The starting design is a 118-residue nanobody (VHH) modelled against a DUF3906 domain-containing protein from Bacillaceae, possibly a single domain of it.

Target sequence: MNTYRIQMNCGQIAYLCDFFSQYEDEQIQTVLLSANRVQAVFEAKTPLDIEEAVKHLKQVFQLSKFGPGLYFTIKNM

Starting nanobody: EVQLQASGGGLVQPGGSLRLSCAASGIITKFSSMSWYRQAPGKQREVVATIYNRNVKMYQDSVEGRFTISRDMAKNTVYLQMNSLKPEDTAVYFCNARDVGRPGLEYWGQGTQVTVSS

Predicted structure:
């Protein structure tokens, strides 16, 4: 089980905060640590390595109701 | 059914203070965020402040430093302390609660009027 700090950026960061502030699926759990208007930092707990974890987070948000309409980035800190 | 009850609005002079309260009642799901919005005459409703899990807070630029959002977890109540009020803060204020990462569970309270004038 790995713990990562994940930075997300979006012009409408609130959508990412709402989605990931307390998110859990079979692969990953995230909680919100801090945010400003365009950036948020999360703690992610997962058995995945960092590249797979970032890919997974991008995929789950992209498939959500608001993901297809937003430009966003997700990276390891 | 979750219901939100907002209160604490009123008439105040410029430079004054008000504290808004919003309590959730009914069958309570875990909310990821609670927010205050406001709508001034002739303007669109806009977010003023949001509080997330772990007490993470976000504010509209025009209110940062003057307004403080907080909550009482035991009562599922969120507060907005509004200090140094200005005429441009005059609006109907609404509270909102959202479920995390899921379709469409969003709850709104009735508005409470805040009027800042001499």
């Amino acid at each position: 089980m790995n713990t990562y700090r994940i930075q997300m950026n979006c012009g409408q960061i609130a959508y990412l905060c709402d989605f990931f502030s307390q998110y859990e699926d079979e692969q990953i759990q995230t909680v919100l640590l801090s945010a400003n208007r365009v950036q948020a930092v999360f703690e992610a707990k997962t058995p995945l390595d960092i590249e797979e974890a970032v890919k997974h987070l991008k995929q789950v948000f992209q498939l959500s109701k608001f993901g297809p309409g937003l430009y966003f980035t997700i990276k390891n800190m | 059914e979750v219901q939100l009850q907002a209160s604490g609005g009123g008439l105040v002079q410029p430079g004054g203070s008000l504290r808004l309260s919003c309590a959730a009642s009914g069958i309570i799901t875990k909310f990821s965020s609670m927010s205050w919005y406001r709508q001034a005459p002739g303007k669109q409703r806009e977010v003023v402040a949001t509080i997330y899990n772990r007490n993470v807070k976000m504010y509209q630029d025009s209110v940062e430093g003057r307004f403080t959002i907080s909550r009482d977890m035991a009562k599922n109540t969120v507060y907005l302390q509004m200090n140094s009020l200005k005429p441009e803060d005059t609006a109907v204020y609404f509270c909102n609660a959202r479920d995390v990462g899921r379709p469409g569970l969003e709850y709104w309270g009735q508005g409470t009027q805040v009027t800042v004038s001499s």

Residues are numbered sequentially along each chain, not by an antibody scheme. All structures and binding outcomes here are computed predictions, and none comes from an experiment.

The binder's CDR2 lies across helix and strand residues of the target: Y52 rests on target C17, D18 and L32, R54 on V31, V56 on L32 and S34, and M58 on I13 and A35. The target's helical D18 takes a hydrogen bond from S33 in CDR1 and a salt bridge from R98 in CDR3. Binder K30 and V100 touch target Q22, while framework D61 pairs with R37 in a target loop. Each round is built on, and compared with, the best design so far, called the reference.

What does S33->R + G101->N do, given that binder S33 hydrogen-bonds to target D18 and G101, in CDR3, only grazes target F19?

Computed binding stays about level, and neither swap is kept. R33 forms a salt bridge with target D18, and N101 hydrogen-bonds to the backbone of target Q22. Trading one polar link to the aspartate for another may bring little net gain.

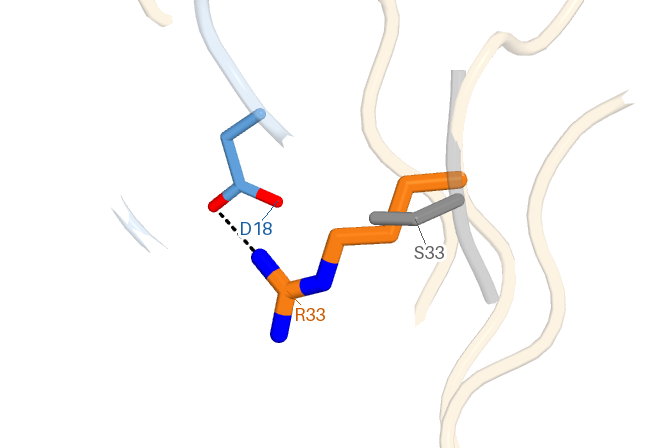
S33->R beside target D18, with the old side chain gray, the new one orange and the target's residues blue. The close-ups each come from a single predicted structure, whose polar contacts are dashed; only those that persist from model to model count as bonds in the text.

What happens with G101->R alone, replacing the glycine that brushes target F19?

There is no real change in computed binding, so the reference stands. The arginine only skims target Q22 and E24, which suggests it sits too far out to put its charge to use.

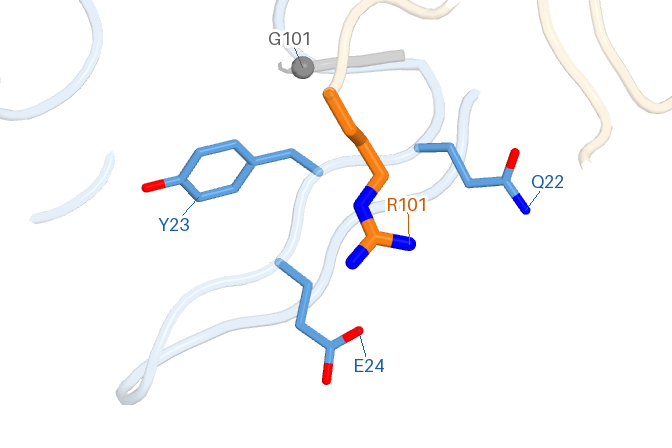
G101->R near target Q22, Y23 and E24, with the old binder laid onto the new pose.

Binder Y52 lies against target C17, D18 and L32, and R98 pairs with D18. How does Y52->H + R98->F fare?

Computed binding goes down. The variant has no dependable pose, so its contacts are unknown. Histidine offers less surface than tyrosine and phenylalanine cannot form a salt bridge, so either swap could be responsible.

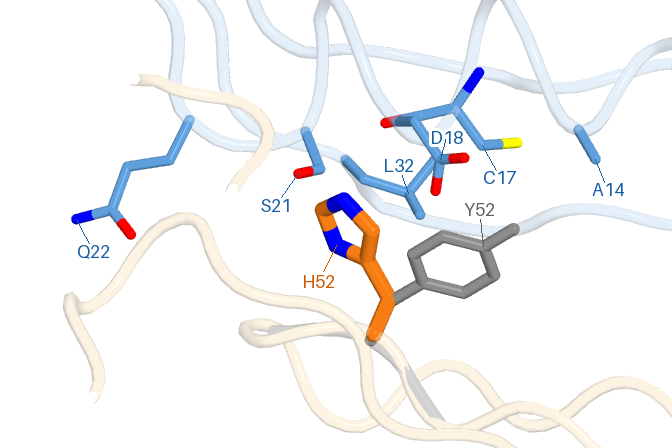
Y52->H, overlaid on the earlier pose, among target residues including C17, D18 and L32.

What about S32->K + Y52->L, which changes the same tyrosine along with a CDR1 serine lightly touching target D18 and S21?

This pair lowers computed binding, and the binder cannot be placed with confidence. Leucine may cover the helix and strand less well than a flat ring, and lysine may be too long for the serine's place.

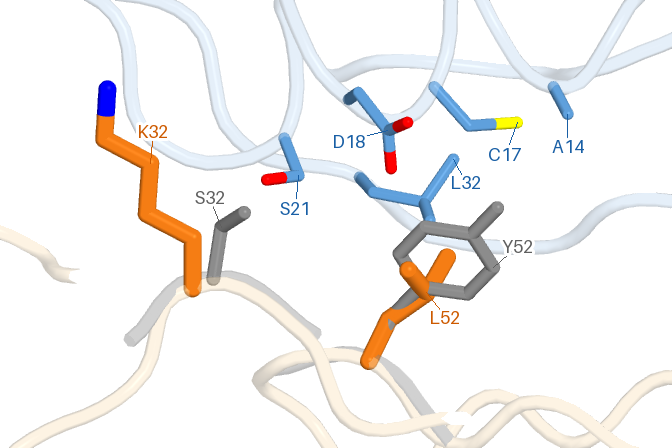
S32->K + Y52->L, overlaid on the earlier pose, with target A14, C17, D18, S21 and L32.

Binder K57, in CDR2, has no lasting contact with the target, whereas R98 bridges to target D18. What follows from K57->Q + R98->M?

Down goes computed binding, with no reliable pose to inspect. Methionine keeps a long side chain but lacks the charge that complements aspartate. A lost salt bridge is a plausible cause, though K57->Q also removes a positive charge.

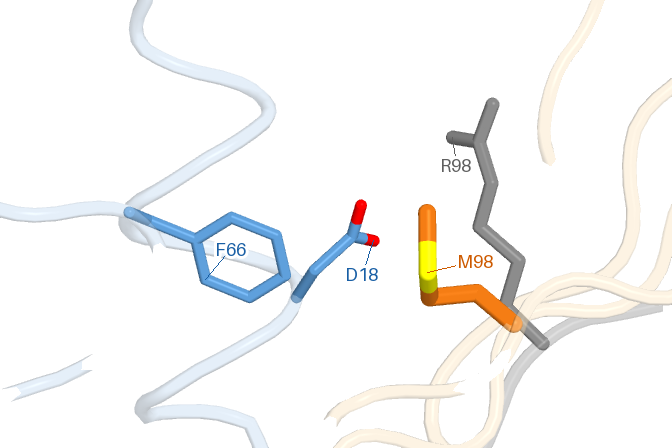
R98->M with target D18 and F66.

How does the design respond to R54->F + G101->I, where binder R54 leans on target V31 and G101 just reaches F19?

Computed binding falls, and the starting design remains the reference. Phenylalanine might seem a natural partner for valine, but the pose is too uncertain for contacts to explain the result. Isoleucine could also restrict a loop shape that glycine allows.

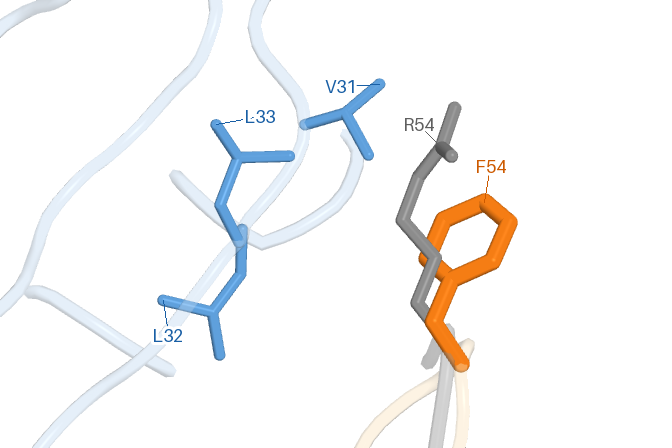
R54->F beside target V31, L32 and L33.

What does Y52->W do on its own, at the spot where tyrosine meets target C17, D18 and L32?

Computed binding goes up sharply, and this variant becomes the reference. W52 keeps target C17 and L32, reaches A14 and hydrogen-bonds to D18, while binder V56 gains contact with target A35. Tryptophan probably suits this mixed patch because its broad double ring covers nonpolar side chains while its NH group can serve the aspartate.

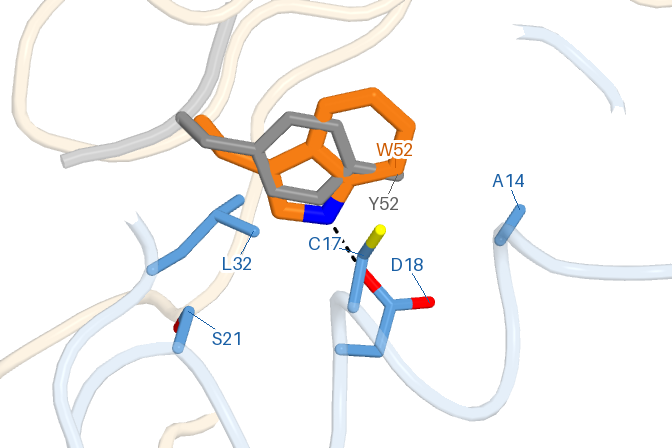
Y52->W among target A14, C17, D18, S21 and L32.

In CDR3, R98 forms its salt bridge with target D18, and V100 now only grazes Q22. Where does R98->K + V100->H lead?

It raises computed binding, and both swaps join W52 in the reference. K98 preserves the salt bridge and also rests against target D18. H100 lies on target Q22 and hydrogen-bonds to its backbone, although binder V56 loses target A35. Histidine's polar ring may suit that site better than valine, but the two swaps cannot be credited separately.

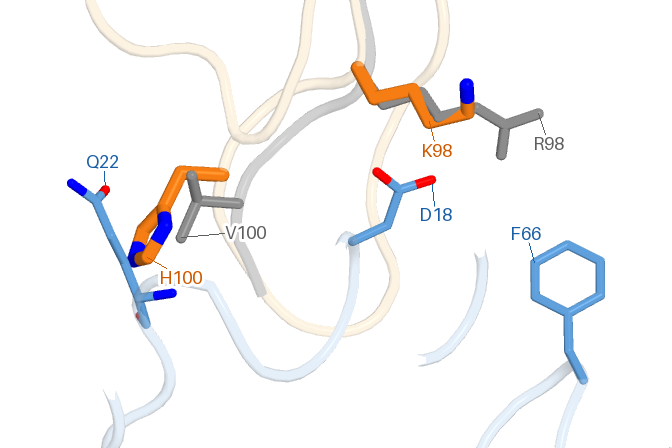
R98->K + V100->H with target D18, Q22 and F66.

What comes of S32->T + S33->Y, when the first serine brushes target D18 and S21 and the second hydrogen-bonds to D18?

Computed binding drops steeply. T32 has no stable contact, while Y33 both bonds to and lies against target D18. Binder K30 and F31 gain target Q22 and H100 gains F19, but K98 no longer rests against D18. Extra bulk may disturb the arrangement around the aspartate, and the added contacts evidently do not compensate.

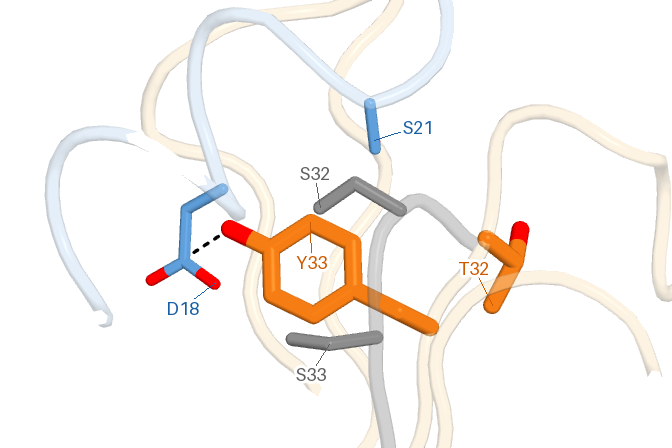
S32->T + S33->Y next to target D18 and S21.

Binder W52 covers target A14, C17 and L32 and bonds to D18, while S32 skims D18 and S21. What is the effect of S32->L + W52->L?

The result is a large fall in computed binding, and no trustworthy pose emerges. Leucine has neither tryptophan's breadth nor its hydrogen-bond donor, which probably matters, although the CDR1 swap may contribute.

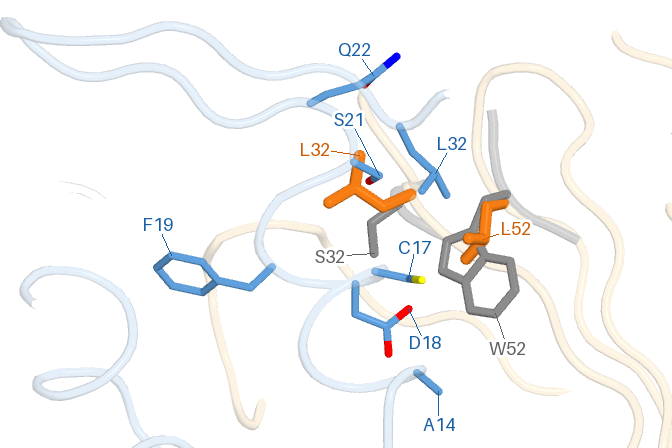
S32->L + W52->L, overlaid on the earlier pose, with target residues including A14, C17, D18, S21 and L32.

In the reference, M58 touches target I13, N36 and R37, and R102 in CDR3 holds no steady partner. What does M58->L + R102->G bring?

Computed binding is essentially unchanged, so the reference stays as it is. L58 settles on target A35 and N36, G102 makes a backbone-to-backbone hydrogen bond with target F19, and binder N53 bonds to the backbone of target L32. Binder S33, however, loses its bond to D18, so gains and losses may cancel.

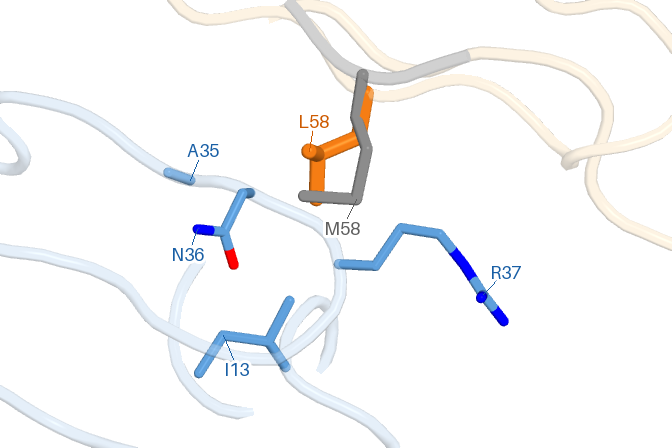
M58->L with target I13, A35, N36 and R37.

Taken alone, what does S32->H do to a position that makes only glancing contact with target D18 and S21?

It sends computed binding down, even though H32 hydrogen-bonds to target S21 and rests on Q22. These contacts do not explain the loss. Since every round so far that enlarges this serine fares worse, a small side chain may simply fit CDR1 better.

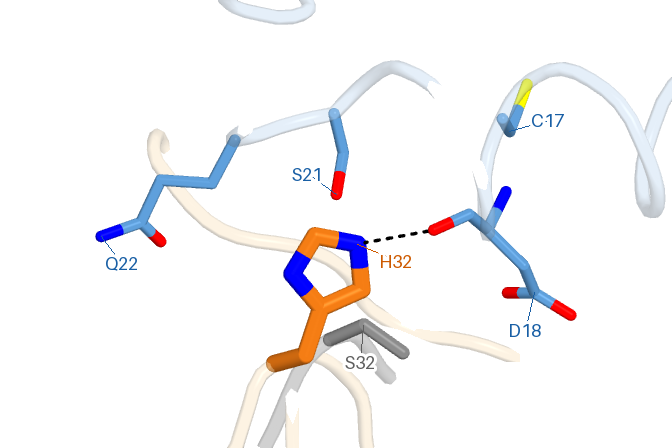
S32->H near target C17, D18, S21 and Q22.

Binder S33 bonds to target D18, and V56 sits on the target's strand residues L32 and S34. How does S33->K + V56->R turn out?

Computed binding goes down a long way, leaving the pose unresolved. A long, charged arginine may fit poorly where a compact valine lay against the strand. Lysine could hurt too, although a positive residue at binder position 33 is tolerated in the first round.

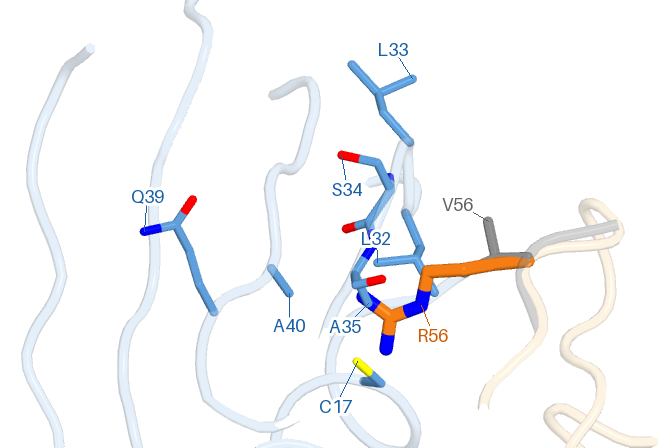
V56->R, overlaid on the earlier pose, with target residues including L32, L33, S34 and A35.

Where does S32->Y + W52->Y take the design, with binder S32 grazing target D18 and S21, and W52 covering A14, C17 and L32 while bonding to D18?

Computed binding goes down heavily. Y32 finds no lasting partner, while Y52 lies on target C17, D18, S21 and L32 and bonds to D18, but misses A14. Binder F31 gains target Q22, and H100 touches D18 and bonds to its backbone. Meanwhile binder S33 loses its bond to D18, K98 stops resting on that aspartate, and M58 leaves target N36. The fall mirrors the earlier rise with Y52->W, so losing the broader ring is a likely cause, though Y32 may add to it.

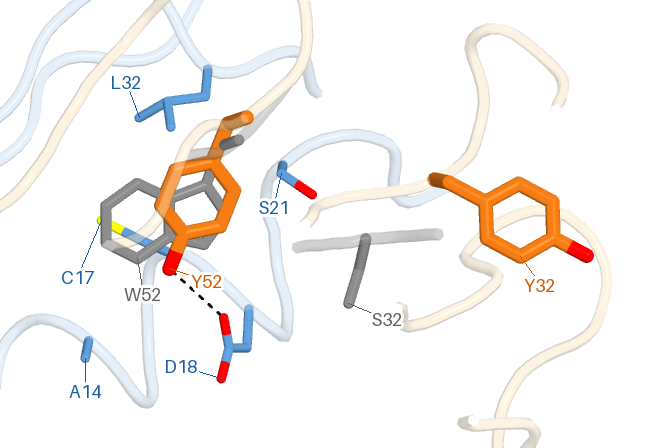
S32->Y + W52->Y with target A14, C17, D18, S21 and L32.

And N53->R + V56->A, where binder N53 touches and hydrogen-bonds to target Q22 while V56 lies on L32 and S34?

A steep decline in computed binding follows, with no clear placement of the binder. Alanine may leave a gap over the strand, and arginine may be unable to reproduce asparagine's short polar link. This round cannot tell those effects apart.

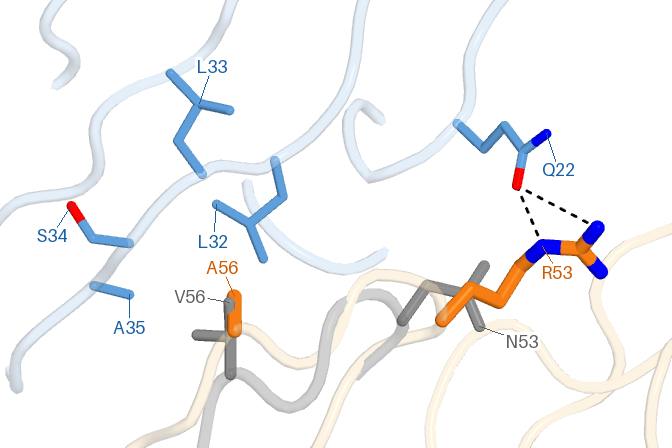
N53->R + V56->A with target Q22, L32, L33, S34 and A35.

Binder Y59, in CDR2, makes a backbone hydrogen bond to target R37. What does Y59->H do by itself?

It brings computed binding far down, and the pose becomes uncertain. The known contact does not explain this, since histidine has the same backbone atoms. The tyrosine side chain may help hold this stretch of the binder in shape.

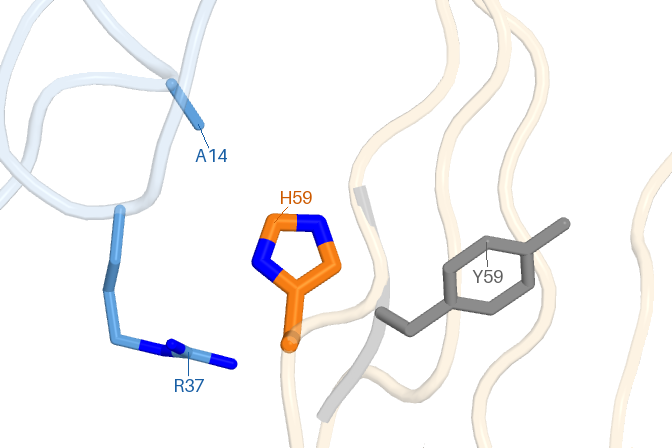
Y59->H, overlaid on the earlier pose, with target A14 and R37.

Binder F31, in CDR1, has no persistent contact with the target, while M58 touches target I13, N36 and R37. How does F31->L + M58->L fare?

Computed binding goes up, and both swaps enter the reference. L31 just brushes target Q22, and L58 rests on A35 and N36. The same M58->L brings no net gain when paired with R102->G, so the benefit may come from F31->L, or R102->G may mask a gain from L58. The contacts do not settle which.

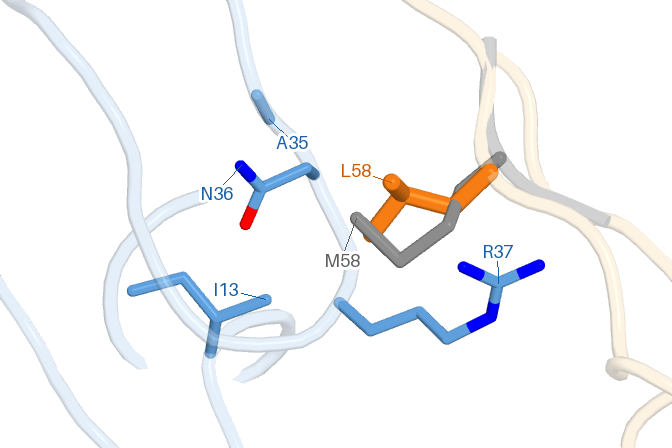
M58->L beside target I13, A35, N36 and R37.

This last reference is the best design overall, carrying F31->L + Y52->W + M58->L + R98->K + V100->H. Its computed binding is far above that of the start, and its interface is predicted with moderate confidence.

Final nanobody: EVQLQASGGGLVQPGGSLRLSCAASGIITKLSSMSWYRQAPGKQREVVATIWNRNVKLYQDSVEGRFTISRDMAKNTVYLQMNSLKPEDTAVYFCNAKDHGRPGLEYWGQGTQVTVSS

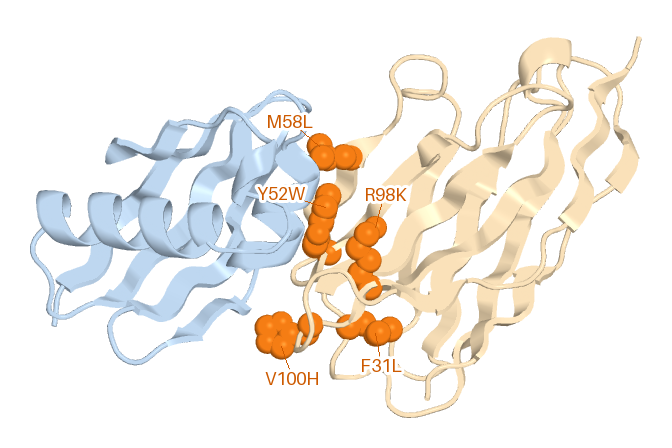
The whole final complex, with the target pale blue, the binder pale orange and the side chains that differ from the start as orange spheres.

Against this target, the predictions most clearly favor tryptophan at binder position 52, spanning target A14, C17 and L32 and hydrogen-bonding to D18. Beside it they favor medium-sized nonpolar side chains along the target's strand: V56 on L32, S34 and A35, and leucine or methionine at binder position 58. Polar links complete the final interface, with binder S33 bonding to target D18, N53 and H100 to target Q22, and the acidic framework residues D61 and E64 pairing with target R37. A positive side chain at binder position 98 also seems preferred, although its salt bridge is not among the final design's contacts.

The predictions disfavor a smaller side chain at binder position 52, a larger one at 32, and histidine in place of Y59. Uncharged residues at 98, tyrosine at 33, and arginine or alanine at 56 also accompany losses in computed binding, but each appears only alongside another swap, so those cautions are less certain.